# Designing a minibinder against a PTS sugar transporter subunit IIA

The target is PTS sugar transporter subunit IIA from Leptotrichiaceae.

Target sequence: MKKITDYLKVETVNLNLEAKDKKAVLKELFEQLQNSSEITDKSKCYEDLLEREKLGSTGIGEGFAIPHAKSDFVKELIMTVGISKNPIEYDAVDGKPVNIFFMFLSPNELSQEYLILLAKISRFIREPNFKSELLSAKSKEEIAEILLSKEED

Starting minibinder: SEERIRELYRRLLRGIDELPADMLRALAEAIVEFKAKNGPDIDAASPEARRELLREGDRIVQKALDRYQELEAQAAENVRRELAQ

Computed backbone of the complex, before any changes:
């Protein structure tokens, strides 16, 4: 089975998101990935992300959100990470703002791979120190190393 | 019969598309409930309480994976029945 880091576009990771609100952060995160070769129509893929978020907030609590969508306009599962030094109001389940974003874009193909990856991120959130490790990361490569270390545990 | 098979495939995809949101919501609610019982800081909770949170999360994940398998199996059976007509 592939590891989370196999889907992570490490070069796109943003340790200093500038967005101030939910709409702006979704756009900033999508712009991190939009030039990836896996995306075949930027505008339609972004629309799919927004439509998914309207169905219910992807702010899952503890300062984390997992914005995600299935789309006909992405060829393979890809992921990016965004970190904001300032908390962003995101309508999260626990009513708290969000600092750390994992965004996933997945094709509509029949696959449980997507569920498994979302579940892994959610498990890390329930483990000690994950948030503080990510907030303390000094490079995009360190984000990838943290994720790899947690998955190997 | 091709059109009916395409319709069965679309229904499968819609059912599968709901699973990530449902799973993530259940996982998030488990954390909220855990904090209501054990205090606001997960890291400060007892090792036993933290292990139970992980086990509850694992059960929620397994339920979603089992549902995925059920939806695939239902679709395969429905397609098989359509082809037999």
């Amino acid at each position: 089975m592939k590891k989370i880091t196999d889907y992570l576009k490490v070069e796109t990771v943003n340790l200093n998101l500038e967005a101030k609100d939910k709409k702006a952060v979704l756009k900033e995160l999508f712009e991190q990935l939009q030039n990836s070769s896996e995306i075949t129509d930027k505008s339609k893929c972004y629309e799919d992300l927004l439509e998914r978020e309207k169905l219910g907030s992807t702010g899952i609590g503890e300062g984390f959100a997992i914005p995600h969508a299935k789309s006909d306009f992405v060829k393979e599962l890809i992921m990016t990470v965004g970190i904001s030094k300032n908390p962003i109001e995101y309508d999260a389940v626990d009513g708290k703002p969000v600092n750390i974003f994992f965004m996933f874009l997945s094709p509509n193909e029949l696959s449980q791979e997507y569920l498994i990856l979302l579940a892994k991120i959610s498990r890390f959130i329930r483990e000690p120190n994950f948030k503080s490790e990510l907030l303390s990361a000094k490079s995009k490569e360190e984000i990838a190393e943290i994720l790899l270390s947690k998955e190997e545990d | 019969s091709e059109e009916r098979i395409r319709e069965l495939y679309r229904r499968l995809l819609r059912g599968i598309d709901e699973l990530p949101a449902d799973m993530l919501r259940a996982l998030a609610e488990a954390i909220v409930e855990f904090k209501a019982k054990n205090g606001p800081d997960i890291d400060a909770a007892s090792p036993e309480a933290r292990r139970e949170l992980l086990r509850e999360g694992d059960r929620i994940v397994q339920k979603a994976l089992d549902r995925y398998q059920e939806l695939e199996a239902q679709a395969a059976e429905n397609v098989r029945r359509e082809l037999a007509q």

Every structure and effect described here was predicted, and none comes from a binding measurement.

## The middle of the binder's first helix

The first variant put phenylalanine in place of Ala28, which touched the target's Ile60 and Val93, and leucine in place of Ile31, which touched its Glu62 and Arg126. The pair was predicted to impair binding severely and was dropped. No reliable bound arrangement emerged, perhaps because a ring could not fit where alanine had sat.

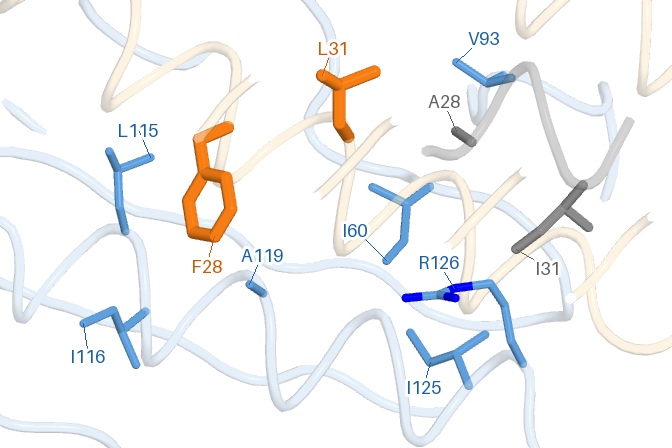
Phenylalanine at 28 and leucine at 31, overlaid on the earlier pose near the target's Ile60, Val93 and Arg126, with old side chains gray, new ones orange and target residues blue. Only one of the repeated predictions is pictured each time, with dashes for its possible hydrogen bonds; the text goes by what most predictions agree on, which may be fewer bonds.

Next came aspartate in place of Pro20, with tyrosines in place of Ile31 and Leu54. The proline had rested against the target's Tyr114, Leu115 and Leu118, and the backbone of Leu54 had hydrogen-bonded to its Arg126. Binding was predicted to improve greatly, and this became the best design so far. Asp20 formed a salt bridge with the target's Arg52 and hydrogen bonds with His68 and Tyr114, while both tyrosines lay against Arg126. Satisfying those polar groups probably helped, though the tyrosines may share the credit.

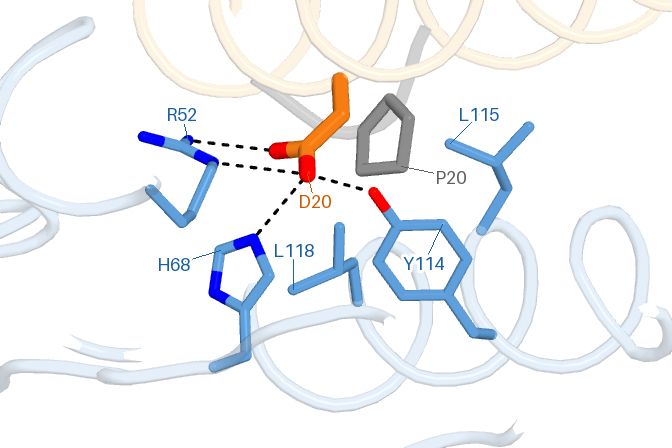
Aspartate in place of Pro20, with the target's Arg52, His68 and Tyr114.

Valine in place of Asp20 then came with phenylalanine in place of Leu27, which grazed the target's Ser122 and Arg126, and lysine in place of Tyr54, beside Arg126. Expected affinity fell sharply, so none was kept. Phe27 gained contact, but Val20 lost the polar bonds and Lys54 sat near the target's Arg123, where like charges probably repelled.

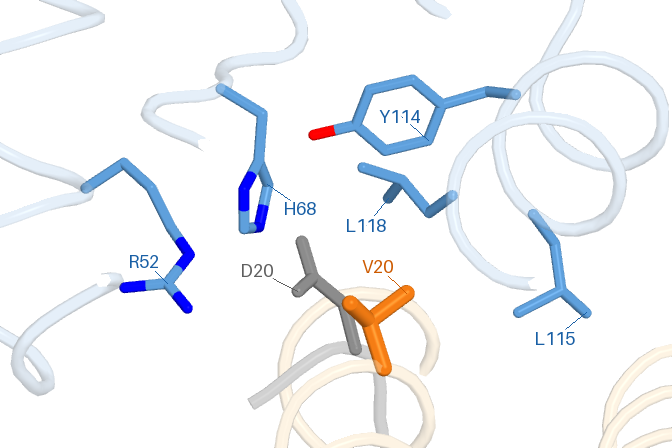
Valine in place of Asp20, with the target's Arg52, His68 and Tyr114.

Another variant had leucine in place of both Asp20, partner of the target's Arg52, and Ala28, neighbor of its Val93. It was predicted to weaken binding greatly and was discarded. The model found no dependable pose. Leucine cannot supply aspartate's polar bonds, and it may also have crowded position 28.

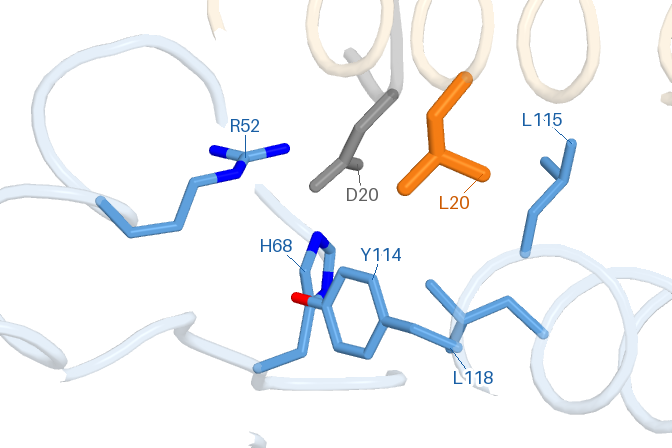
Leucine in place of Asp20, with the target's Arg52, His68 and Tyr114.

## Along both helices and the connecting loop

Valine in place of Leu13, which touched the target's Asn108, was paired with glycine in place of Ala21, which brushed its Arg52. A large predicted loss of binding ruled them out. Both contacts persisted, although Asp20 sat less snugly against Arg52. The contacts explain little here, but both new residues favor helices less than the old ones.

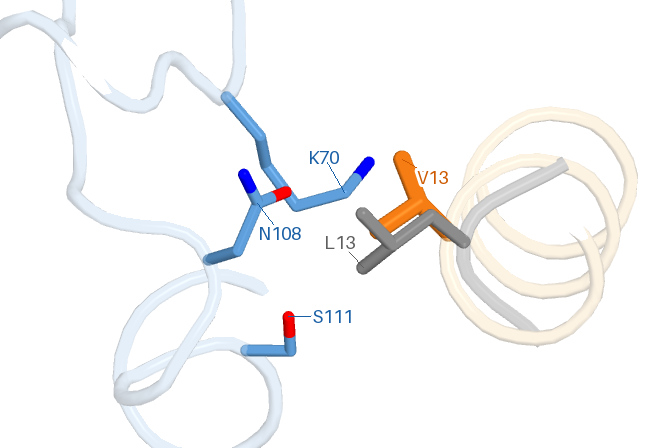
Valine in place of Leu13, with the target's Lys70, Asn108 and Ser111.

The next variant carried glutamine in place of Lys35, which formed a salt bridge with the target's Glu62, and glutamate in place of Tyr68, which covered its Ser111, Gln112 and Leu115. It was expected to reduce affinity greatly and was rejected. Its placement was uncertain. Removing a charge pair or bringing an acid beside a leucine could each have been costly.

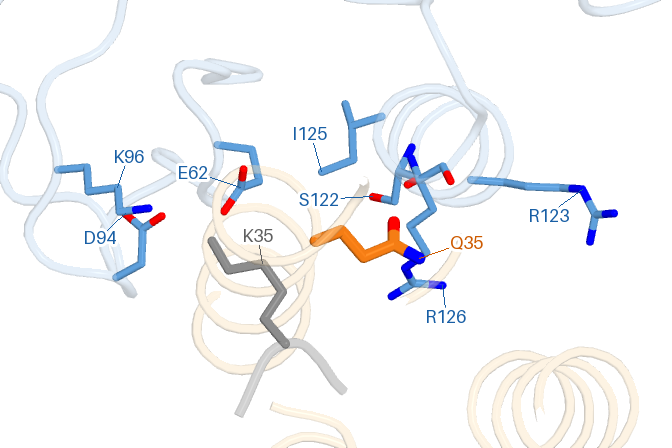
Glutamine in place of Lys35, overlaid on the earlier pose near the target's Glu62, Asp94 and Lys96.

Methionine in place of Ile16, which met the target's Lys70 and Ser111, accompanied leucine in place of Ala28, beside its Val93. These were predicted to impair binding and were not kept. Leu28 still reached Val93, but Met16 lost Lys70, and the binder's Tyr54 lost its hydrogen bond to Arg126. The new side chains may have shifted the binder.

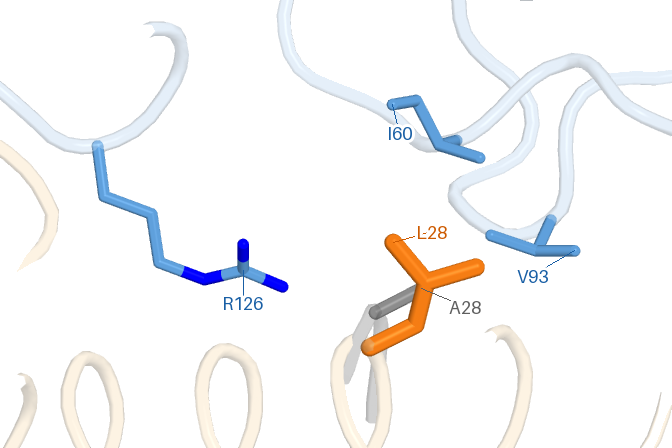
Leucine in place of Ala28, with the target's Ile60, Val93 and Arg126.

Serine was tried in place of the loop's Asp43, which touched the target's Pro128, with tyrosine in place of Leu65, which skimmed its Leu115 and Ile116. Predicted binding hardly changed, and the best design so far stood. Tyr65 hydrogen-bonded to the target's Gln112, but Tyr54 lost its hold on Arg126, so gains and losses may have cancelled.

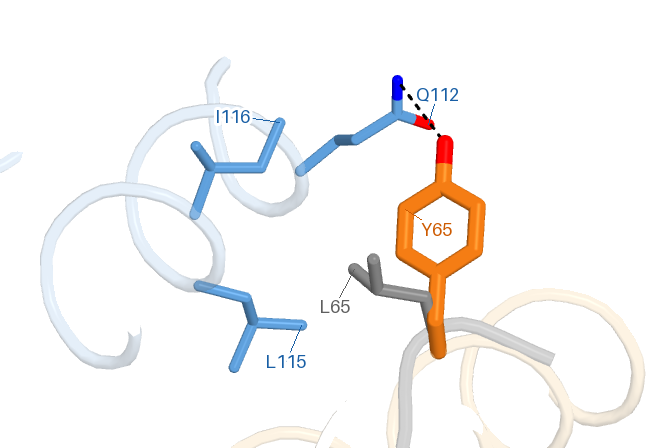
Tyrosine in place of Leu65, with the target's Gln112, Leu115 and Ile116.

Leucine in place of Ala28, glutamine in place of Lys35 and alanine in place of Asp43 altered the binder's contacts with the target's Val93, Glu62 and Pro128, respectively. The combination was predicted to weaken binding severely and was abandoned. No trustworthy pose was found. The mutations at 28 and 35 were the likelier causes, as both had appeared in earlier setbacks.

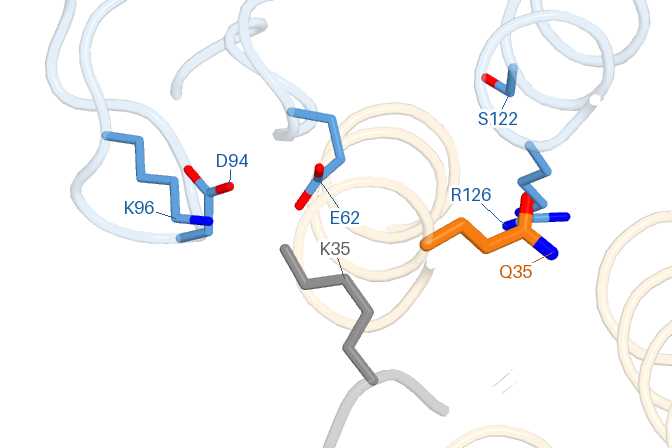
Glutamine in place of Lys35, superimposed on the earlier pose beside the target's Glu62 and Lys96.

## Around the target's Arg52, Leu55 and Lys70

Valine went in place of Ala21, which lightly touched the target's Arg52, and arginine in place of Ala76, which had no steady target contact. This was expected to enhance affinity, and both mutations entered the best design so far. Val21 settled against the target's Leu55, while Arg76 found no lasting partner. The added hydrophobic contact was the likelier explanation, although it was not tested alone.

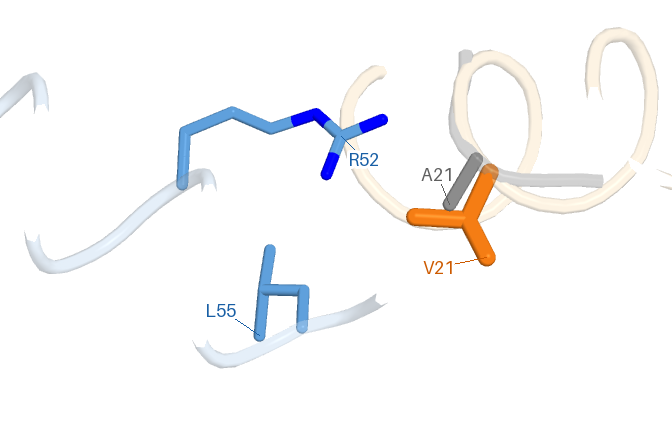
Valine in place of Ala21, with the target's Arg52 and Leu55.

Serine in place of Asp17, lysine in place of Arg50 and histidine in place of Tyr68 followed. Asp17 had touched the target's Leu55 and paired with its Lys70, Arg50 had met Pro128, and Tyr68 had covered Ser111, Gln112 and Leu115. Binding was predicted to weaken, so the variant was set aside. His68 on the binder kept tyrosine's neighbors, but the salt bridge and the contact from position 50 disappeared, plausibly accounting for the decline.

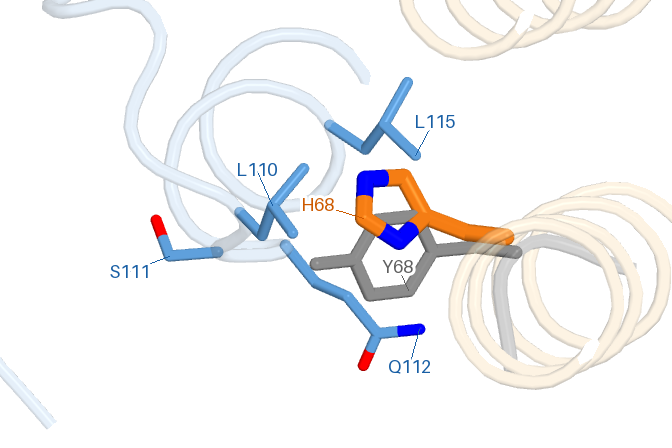
Histidine in place of Tyr68, with the target's Ser111, Gln112 and Leu115.

Phenylalanine in place of Leu24, which touched the target's Ile60 and Leu118, came with glutamate in place of Gly57, which had no steady partner. The pair was predicted to improve binding and was carried forward as the best design so far. Phe24 kept leucine's contacts and also reached the target's Thr58, Gly59 and His68. Glu57 formed salt bridges with its Arg123 and Arg126. Fuller packing and complementary charge could both have contributed.

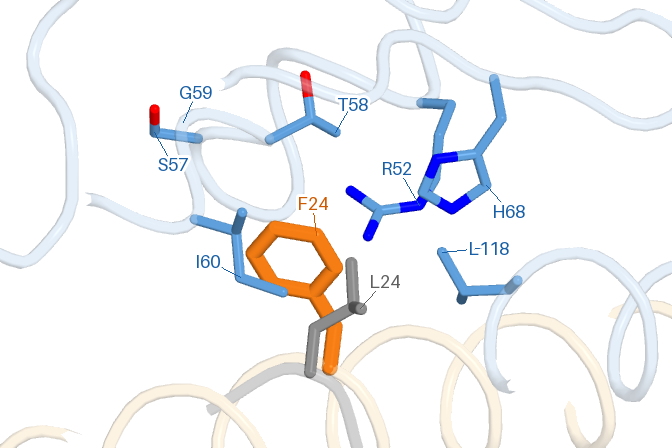
Phenylalanine in place of Leu24, among the target's Thr58, Gly59, Ile60, His68 and Leu118.

Glutamate was then put in place of Asp17, partner of the target's Lys70, and methionine in place of Leu19, which grazed its Leu115. Expected affinity dropped steeply, and neither was retained. The salt bridge survived and Met19 lay against Leu115, though Phe24 lost the target's Gly59 and Leu65 its Ile116. These small shifts did not explain so large an effect.

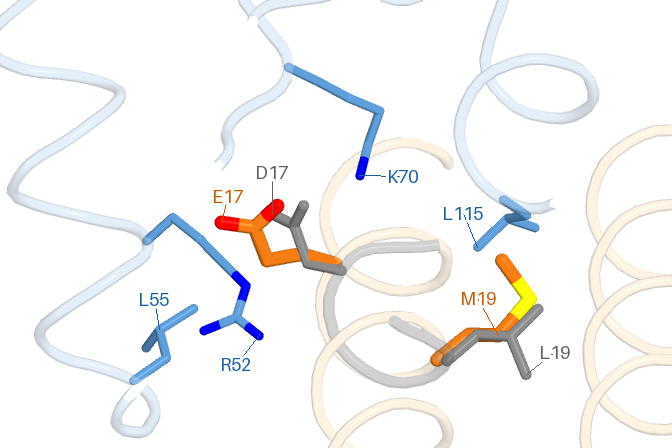
Glutamate at 17 and methionine at 19, with the target's Leu55, Lys70 and Leu115.

Another variant had isoleucine in place of Leu13, beside the target's Asn108, tryptophan in place of Phe24, between its Ile60 and Leu118, and phenylalanine in place of Tyr68, over its Leu115. It was predicted to impair binding and was declined. Positions 13 and 68 kept their neighbors. Trp24 hydrogen-bonded to the backbone of the target's Ser57, but Asp20 sat less closely against Tyr114, so the larger ring may have displaced the helix.

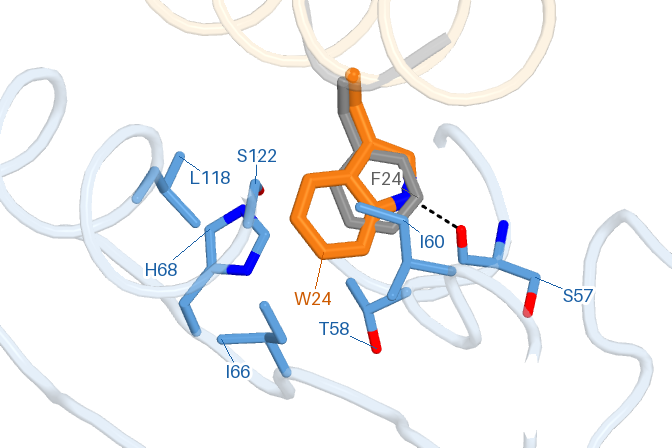
Tryptophan in place of Phe24, with the target's Ser57, Ile60, His68 and Leu118.

Proline in place of Asp20 and alanine in place of Val21 restored starting residues opposite the target's Arg52 and Leu55, while histidine went in place of Ala28, beside its Val93. The trio was expected to reduce affinity greatly and was discarded. The binder could not be placed with confidence, consistent with lost anchoring at 20 and 21, crowding at 28, or both.

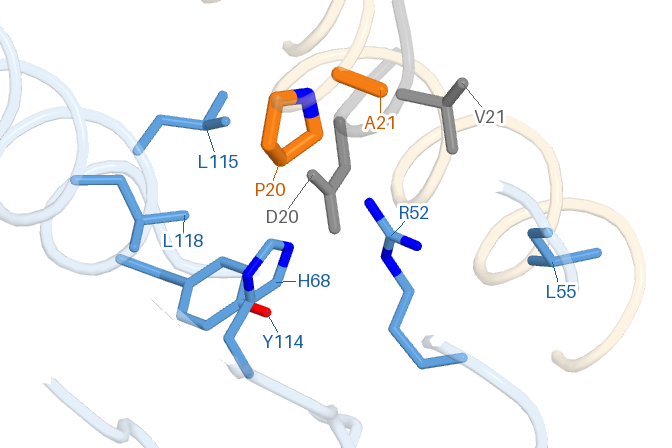
Proline at 20 and alanine at 21, with the target's Arg52, Leu55, His68 and Tyr114.

Aspartate in place of Val21, against the target's Leu55, was combined with serine in place of Phe24, which spanned its Thr58, Gly59, Ile60, His68 and Leu118. Predicted binding weakened, leaving the best design so far unchanged. Asp21 gained a salt bridge with the target's Arg52, but Ser24 only brushed Leu118. The new charge pair apparently could not offset the missing ring.

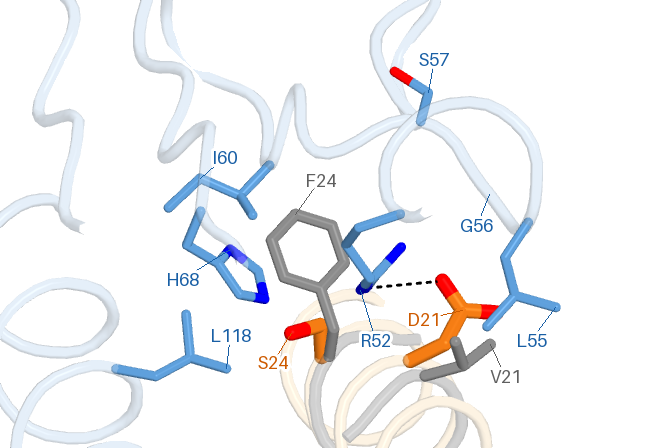
Aspartate at 21 and serine at 24, with the target's Arg52, Leu55, Ile60 and Leu118.

## Beside the target's Arg126

In the binder's loop, leucine went in place of Ile42, which grazed the target's Arg126, and lysine in place of Asp43, which touched its Pro128 and hydrogen-bonded to the backbone of Asn129. Affinity was expected to stay about level, and neither was adopted. Leu42 made firmer contact with Arg126 while Lys43 lost the hydrogen bond, suggesting an even trade or a tolerant loop.

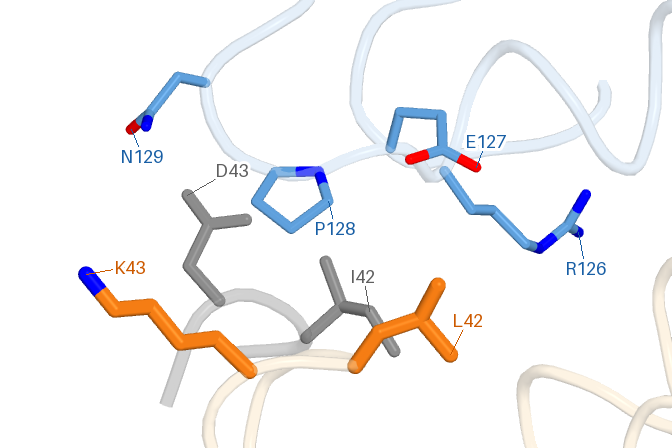
Leucine at 42 and lysine at 43, with the target's Arg126, Pro128 and Asn129.

Tyrosine in place of Leu27, which skimmed the target's Ser122 and Arg126, came with glutamine in place of Tyr31, which lay against its Glu62 and Arg126. They were predicted to weaken binding greatly and were rejected. Tyr27 reached the target's Ile60, but Gln31 made only glancing contacts. Losing the ring at 31 or adding bulk at 27 may have unsettled the fit.

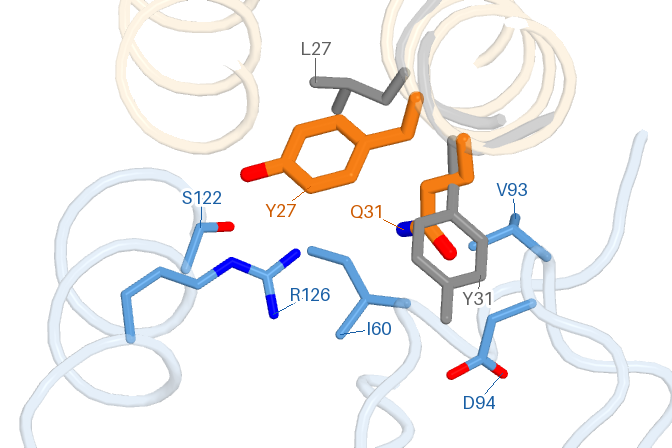
Tyrosine at 27 and glutamine at 31 near the target's Ile60, Val93 and Arg126, with the old binder overlaid on the new pose.

## The whole interface

The best design overall carried Asp20, Val21, Phe24, Tyr31, Tyr54, Glu57 and Arg76. It was predicted to bind far more strongly than the starting design, with a confidently modelled interface.

Final sequence: SEERIRELYRRLLRGIDELDVDMFRALAEAYVEFKAKNGPDIDAASPEARRELYREEDRIVQKALDRYQELEAQARENVRRELAQ

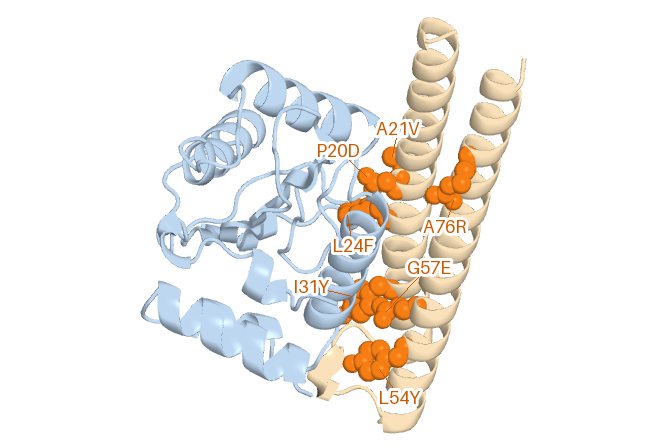
The final complex, with the target pale blue, the binder pale orange and side chains that differ from the start as orange spheres.

## What this target wants from a binder

Mutations always came in groups, so each preference is an inference. On the binder's first helix, the predictions favor aspartate at 20 for the target's Arg52, His68 and Tyr114, and aspartate at 17 for its Lys70. They favor valine at 21 against the target's Leu55 and phenylalanine at 24 between its Ile60 and Leu118. Tyr31 and Lys35 complete this helix's contacts at the target's Glu62.

On the second helix, they favor acids at 57 and 58 facing the target's Arg123, with Glu57 also reaching Arg126. Tyrosine suits position 54 near those arginines and position 68 over the target's Leu115. The binder's loop residues 42 and 43 appear more forgiving.

The predictions argue against enlarging Ala28, putting a hydrophobic residue at 20, shrinking or enlarging Phe24, adding an aromatic ring at 27, and placing a positive charge at 54. Even conservative mutations deserve caution, since some variants kept most of their contacts and still lost predicted affinity.